# Nanobody replacements against an ACT domain-containing protein from Planctomycetota

Target, the ACT domain-containing protein (possibly a single domain of it): MRIVKQLAVFLENQPGALLRVTEDLAKNSINILALAVSDTVDHAVVRLVVDEPKKATHLLGEAGVLVVENDLVEVNVANDPGQLTRICKTLETIGSNIEYAYGSAPKDGNSLIYLRIKDAESVLEKLKNEDF

Starting nanobody, numbered sequentially along the chain: QVQLVESGGGLVQAGGSLRLSCAASGFTREILMMHWYRQAPGKEREWVAAIQWDNGSTHYADSVKGRFTISRDNAKNTVYLQMNSLKPEDTAVYYCNVFLLEDDDDPSLYWGQGTQVTVSA

The predicted pose of the binder on its target:
């Protein structure tokens, strides 16, 4: 488990907005490790984990895009039934709420799961004590 | 209850200047960023300029660099767009928007109604 940076990228809802972001990142050799997209009435939120978060923030900022950096807890979870349930039970016990979560595709029987939670550093220490 | 009021649009001859204003009101949340966009008839809305509220950093689309200047008045929650050396292709409805900080770290986005800018040959 570790803390990683998320880039929350806020785009108006227009066709091609996500394509432009991904093209800019690709042209600058920045890999997207995980991605989640959600829409509201007036804008889209593109949540990214990338291999070069400072470079990505600068690049998108130069294009006039609002980027907010947040901390995520990265968890490597065995792709077995009930593994995510164990994490959720531990978080409930320590009184922490997941604001949102997203994952990567399974690789070698494991998945990377990214958790947005309040006080991520404190929660990480508690989760390490639970052998995740 | 959040309101954005654009003003300063009008008819101008090519080579002329206009100054647009957008006043944001009806909120207590922090402004994160304000943008100017424009939409010409039959075209998609296009980004023009942005200003980050905390540090005042400005950013421009290539089509307007050197001709347009975005600025702000923090006390009035107002953004300006000074448009110089106007061209007929600058003819559009100009919109401002604002991203406001929310308590849950998700910003809210609000748009103004737009102001018409017409540049005649």
């Amino acid at each position: 488990m570790r803390i990683v940076k998320q880039l929350a990228v806020f785009l108006e809802n227009q066709p091609g907005a996500l394509l432009r972001v991904t093209e800019d990142l690709a042209k600058n050799s920045i890999n997207i490790l995980a991605l989640a997209v959600s829409d509201t009435v007036d804008h889209a939120v593109v949540r990214l984990v990338v291999d070069e978060p400072k470079k990505a923030t600068h690049l998108l900022g130069e294009a006039g895009v609002l980027v907010v950096e947040n901390d995520l807890v990265e968890v490597n979870v065995a792709n077995d039934p009930g593994q995510l349930t164990r994490i959720c039970k531990t978080l409930e016990t320590i009184g922490s709420n997941i604001e949102y979560a997203y994952g990567s595709a399974p690789k070698d029987g494991n998945s990377l799961i990214y958790l947005r939670i309040k006080d991520a550093e404190s929660v990480l220490e508690k989760l390490k004590n639970e052998d995740f | 209850q959040v309101q954005l009021v654009e003003s300063g649009g009008g008819l101008v001859q090519a080579g002329g200047s206009l100054r647009l204003s957008c006043a944001a009101s009806g909120f207590t949340r922090e402004i994160l960023m304000m943008h100017w966009y424009r939409q010409a008839p039959g075209k998609e809305r296009e980004w023009v300029a942005a200003i980050q509220w905390d540090n005042g950093s400005t950013h421009y689309a290539d089509s307007v660099k050197g001709r347009f200047t975005i600025s702000r008045d923090n006390a009035k929650n107002t953004v300006y767009l000074q448009m110089n050396s106007l061209k007929p292709e600058d003819t559009a409805v100009y919109y401002c928007n604002v991203f406001l900080l929310e308590d849950d770290d998700d910003p809210s986005l609000y748009w103004g109604q737009g102001t018409q800018v017409t540049v005649s040959a």

All structures and effects described here were predicted, and none came from a binding measurement.

## p.Phe99Tyr

The replacement p.Phe99Tyr, in the binder's CDR3, was predicted to be helpful relative to the starting design, and this mutant became the reference for further comparisons. Phe99 had rested against target Phe10 and Leu66. Tyrosine kept those contacts and added a hydrogen bond to target Glu12, suggesting that its hydroxyl suited the polar edge of a hydrophobic patch. Elsewhere, binder Tyr37, Asp105 and Asp106 gained hydrogen bonds to target Glu12, Tyr100 and His43, respectively, while binder Arg45 and Asp106 lost their salt bridges.

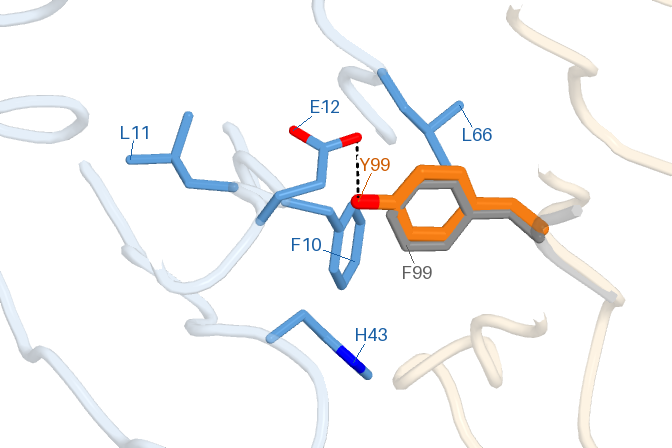
The p.Phe99Tyr site, with the old side chain gray, the new one orange, and target residues including Phe10, Glu12 and Leu66 blue. Each close-up shows one of several predicted models, with close polar atoms joined by dashes; a bond that most other predictions lack is treated as absent in the text.

## p.Asp106Arg

Reversing a CDR3 charge with p.Asp106Arg was disfavored by the calculation. Aspartate had hydrogen-bonded to target His43, whereas arginine only grazed target Phe10. Target Glu12 also lost binder Tyr37 as a partner and regained binder Arg45. A positive charge may have been poorly placed near target Arg47.

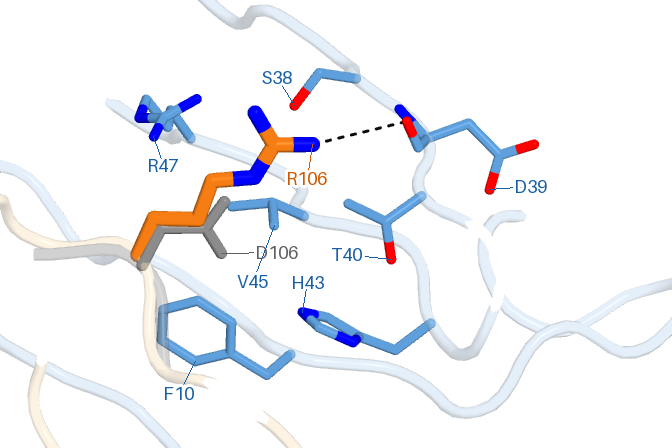
The p.Asp106Arg site with target Phe10, His43 and Arg47.

## p.Asp105Val

At the neighboring CDR3 position, p.Asp105Val gave a large predicted loss. Asp105 had formed salt bridges with target Arg47 and Arg116 and a hydrogen bond with target Tyr100. Valine could supply neither kind of interaction, which may explain why the mutant could not be placed reliably on the target.

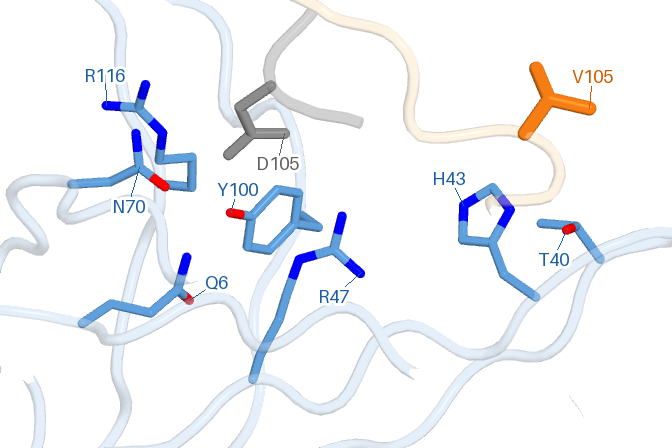
The p.Asp105Val mutant laid onto the earlier design's pose, beside target Arg47, Tyr100 and Arg116.

## p.Met33Asp

In CDR1, p.Met33Asp was computed to be strongly unfavorable. Methionine had lain against target Leu66, and with aspartate the binding arrangement became uncertain. A short, charged side chain, costly to strip of water, was probably a poor partner for this nonpolar surface.

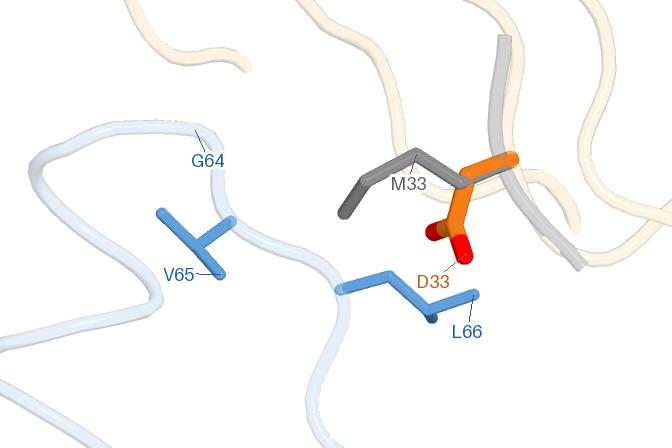
The p.Met33Asp mutant superimposed on the earlier design's pose, with target Gly64, Val65 and Leu66.

## p.Asp105Leu

The CDR3 replacement p.Asp105Leu was predicted to be very harmful. As with valine, no dependable model of the complex emerged. Leucine branches like aspartate but has no charge, so shape alone seemed unable to replace the pairing with target Arg47 and Arg116.

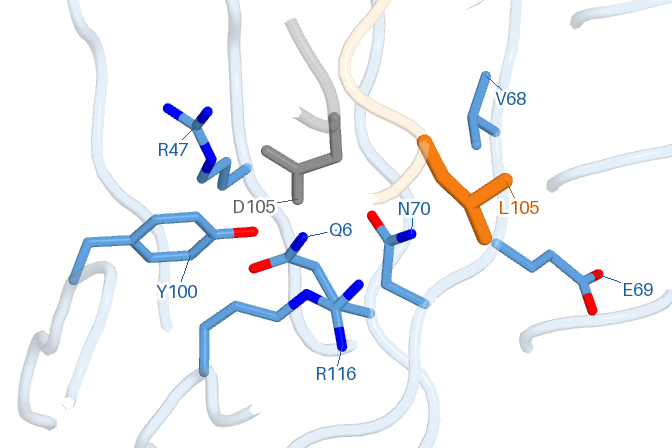
The p.Asp105Leu site among target Arg47, Asn70, Tyr100 and Arg116.

## p.Tyr99Ser

The calculation heavily disfavored p.Tyr99Ser in CDR3. Tyrosine had covered target Phe10 and Leu66 while bonding to Glu12, and the mutant's position on the target was unresolved. Serine retained a hydroxyl but lacked the ring that presumably filled the patch and held that hydroxyl within reach of the glutamate.

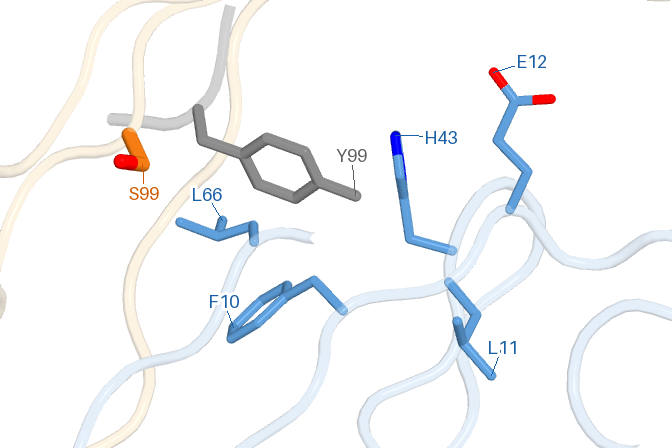
Close-up of p.Tyr99Ser with target Phe10, Glu12 and Leu66.

## p.Pro107Val

Further along CDR3, p.Pro107Val brought a predicted gain and was carried into the reference. Proline had touched target Phe10 and made a backbone hydrogen bond with target His43. Valine nestled against both residues, and binder Tyr99 settled against target Glu12. The improved nonpolar fit apparently outweighed the loss of hydrogen bonds from binder positions 106 and 107 to the histidine.

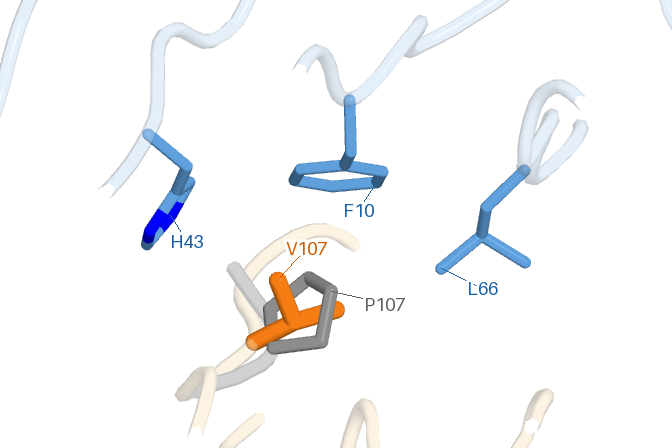
The p.Pro107Val site beside target Phe10, His43 and Leu66.

## p.Asp105Glu

Lengthening a CDR3 acid through p.Asp105Glu was predicted to be harmless but of no clear benefit, so the reference kept aspartate. Glutamate preserved the salt bridge to target Arg116 and the hydrogen bond to target Tyr100, and lay against both residues. Either acid sat close to the like charge of target Glu99. Keeping the carboxylate probably spared this mutant the losses seen with valine and leucine.

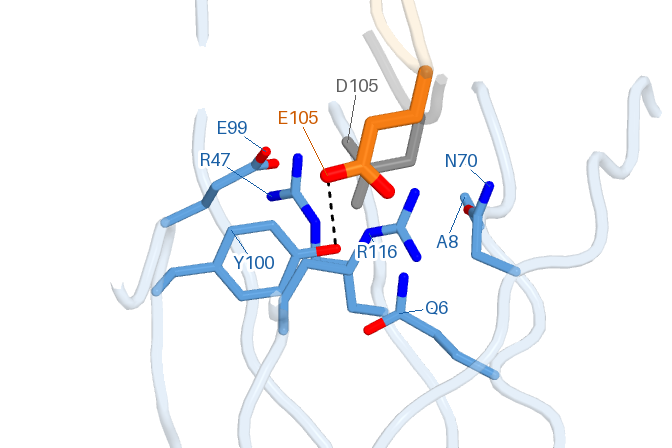
Close-up of p.Asp105Glu with target Asn70, Glu99, Tyr100 and Arg116.

## p.Asp104Ile

The calculation favored p.Asp104Ile in CDR3, and the mutant became the new reference. Asp104 had made no lasting contact with the target. Isoleucine leaned on target Tyr100, and binder Asp106 recovered its hydrogen bond to target His43. The benefit plausibly came from giving an exposed aromatic ring a hydrophobic partner.

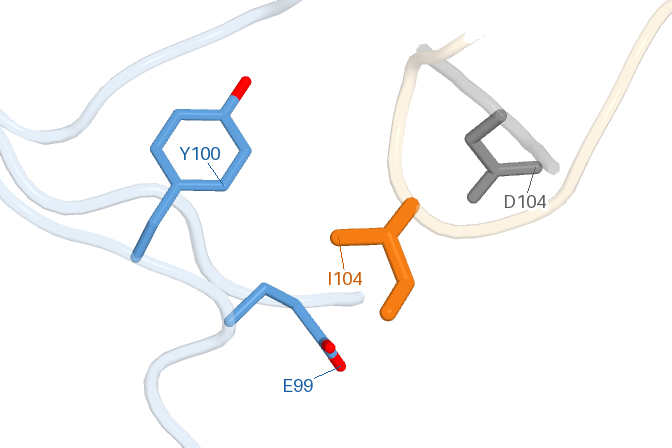
The p.Asp104Ile site near target Glu99 and Tyr100, with the old binder laid onto the new pose.

## p.Val107Leu

A large predicted loss followed p.Val107Leu in CDR3. Leucine still met target Phe10 but exchanged target His43 for Leu66. Binder Asn97 and Tyr99 lost their hydrogen bonds to target Glu12, and binder Met33 left target Val65. The longer side chain may have displaced its neighbors in a space that accommodated the more compact proline and valine.

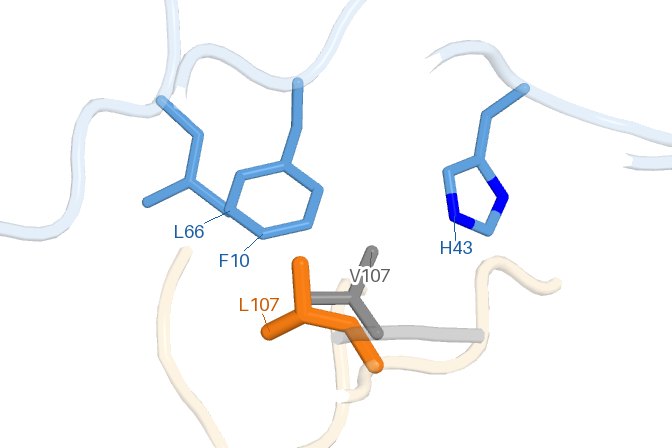
Close-up of p.Val107Leu with target Phe10, His43 and Leu66.

## p.Asp105Glu alongside Ile104

Repeated in the reference that now carried Ile104, p.Asp105Glu was computed to be unfavorable. Glutamate kept the bonds to target Tyr100 and Arg116 but lacked aspartate's hydrogen bond to target Asn70 and its backbone hydrogen bond with target Arg47. Binder Asp106 also lost its bond to target His43. The loop had perhaps settled more closely around aspartate, making a previously tolerated extra methylene costly.

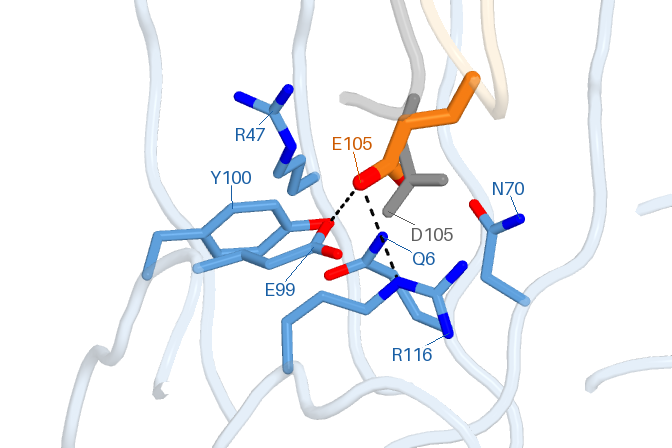
The p.Asp105Glu site with target Arg47, Asn70, Tyr100 and Arg116.

## p.Tyr99Leu

The CDR3 mutant p.Tyr99Leu was strongly disfavored by the calculation. Tyrosine had engaged target Phe10, Glu12 and Leu66, whereas leucine yielded no trustworthy placement. Hydrophobicity without a flat ring or a hydrogen-bond donor appeared insufficient here.

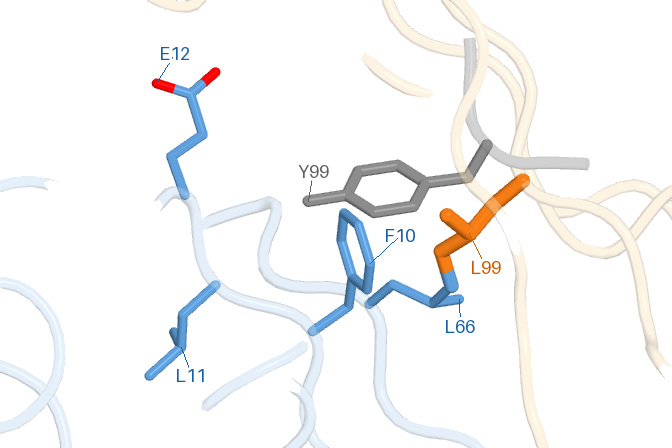
The p.Tyr99Leu site beside target Phe10, Glu12 and Leu66.

## p.Leu32Tyr

In CDR1, p.Leu32Tyr was predicted to be very harmful. Tyrosine kept leucine's contact with target Leu66 and also reached target Val68. However, binder Met33 parted from target Val65, and binder Tyr37 and Asn97 lost their hydrogen bonds to target Glu12. The added local contact seemed to come at the expense of the wider fit.

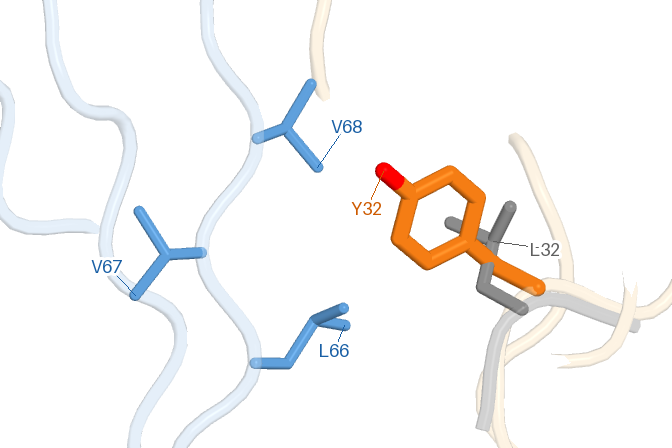
Close-up of p.Leu32Tyr with target Leu66, Val67 and Val68.

## p.Leu32Trp

At the same position, p.Leu32Trp produced a large predicted loss. Leucine had fitted against target Leu66, but the mutant complex was too uncertain for its contacts to be read. The indole may simply have been too bulky.

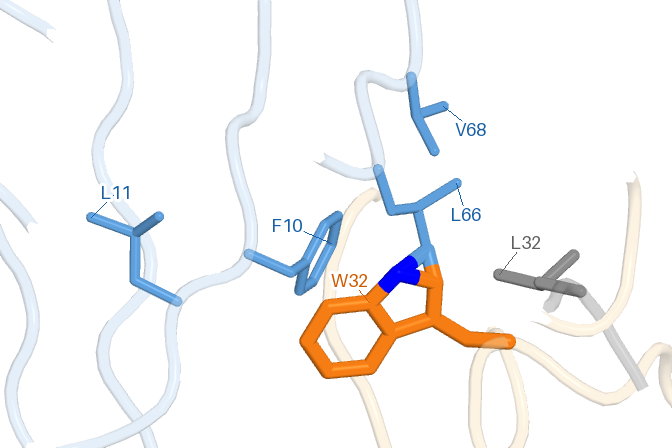
The p.Leu32Trp site with target Phe10, Leu66 and Val68.

## p.Tyr99His

Back in CDR3, p.Tyr99His was computed to be highly unfavorable. Histidine retained target Leu66 but lost Phe10 and Glu12. Binder Met33, Asn97 and Val107 also lost interactions with target Val65, Glu12 and His43, respectively. The smaller, more polar ring apparently could not cover the patch as phenylalanine and tyrosine had.

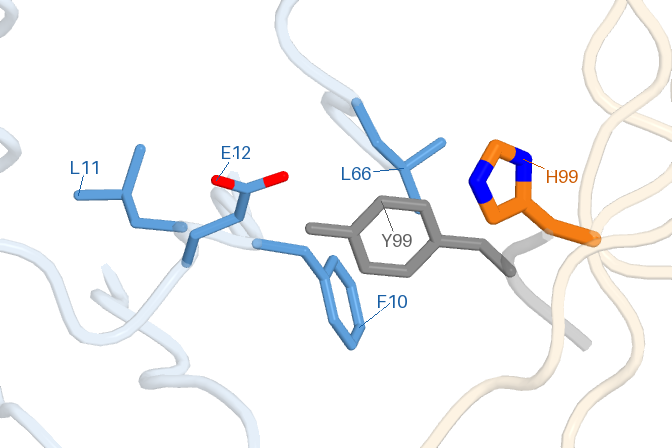
Close-up of p.Tyr99His with target Phe10, Glu12 and Leu66.

## p.Asp105Gly

Removing a CDR3 side chain with p.Asp105Gly led to a large predicted loss. Aspartate had bonded with target Arg47, Asn70, Tyr100 and Arg116, while glycine merely brushed target Phe10 and Asn70. Since glycine adds no bulk, the missing carboxylate was the likeliest cause shared with the valine and leucine mutants.

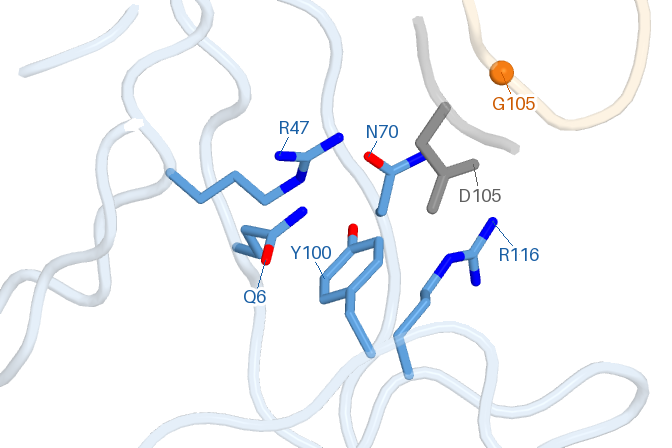
The p.Asp105Gly site among target Arg47, Asn70, Tyr100 and Arg116.

## p.Leu32Asn

The calculation strongly disfavored p.Leu32Asn in CDR1. Asparagine still touched target Leu66, but binder Asn97 and Tyr99 no longer hydrogen-bonded to target Glu12, and binder Met33 lost target Val65. Asparagine is close to leucine in size, which suggested that nonpolar character mattered here too.

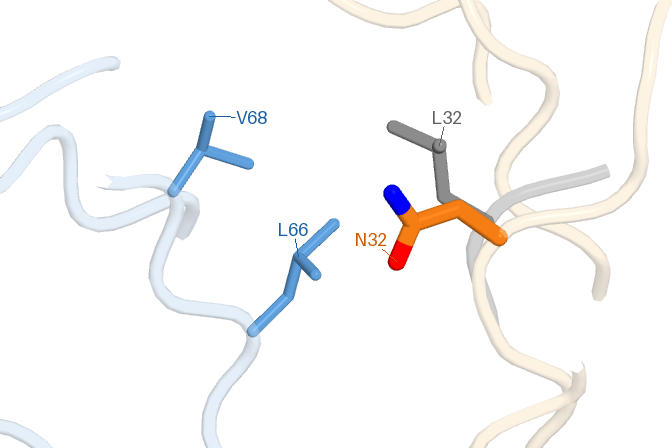
The p.Leu32Asn site beside target Leu66 and Val68.

## p.Leu32Phe

Also in CDR1, p.Leu32Phe was predicted to be severely harmful. Like tyrosine, phenylalanine reached target Val68 as well as Leu66. Binder Met33 again lost target Val65, and binder Tyr37 and Asn97 lost their bonds to target Glu12, although binder Arg45 formed a salt bridge with it. The resemblance pointed to the ring's bulk, rather than tyrosine's hydroxyl, as the difficulty.

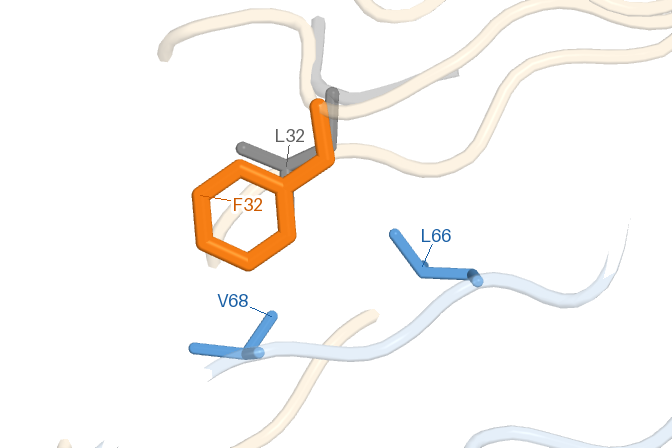
Close-up of p.Leu32Phe with target Leu66 and Val68.

## Combined p.Phe99Tyr, p.Asp104Ile and p.Pro107Val

The best design carried these three CDR3 replacements. It showed a large predicted gain over the starting nanobody, and its interface was modelled with confidence.

Final sequence: QVQLVESGGGLVQAGGSLRLSCAASGFTREILMMHWYRQAPGKEREWVAAIQWDNGSTHYADSVKGRFTISRDNAKNTVYLQMNSLKPEDTAVYYCNVYLLEDIDDVSLYWGQGTQVTVSA

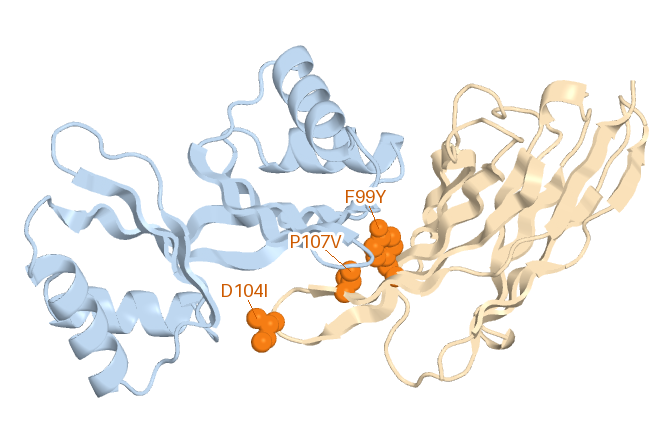
The whole final complex, with the target pale blue, the binder pale orange, and the side chains from p.Phe99Tyr, p.Asp104Ile and p.Pro107Val as orange spheres.

Against this target, the predictions favored closely sized side chains over its Phe10 and Leu66 patch. In the binder, that meant tyrosine at 99, whose hydroxyl also reached target Glu12, a compact valine at 107, and nonpolar Leu32 and Met33. Beside target Tyr100 and Arg116, they favored a hydrophobic binder residue at 104 and an acid at 105, preferably aspartate once Ile104 was present. Binder Asp106 was preferred to arginine near target His43. Binder His35, Tyr37, Trp47, His59, Asn97, Leu109 and Trp111 also touched the target but were never varied.

Within the binder, the calculations argued against uncharged residues at 105, serine, leucine or histidine at 99, aromatics or asparagine at 32, aspartate at 33, and leucine at 107. Larger side chains that reached a new neighbor were disfavored when hydrogen bonds to target Glu12 were lost along the way.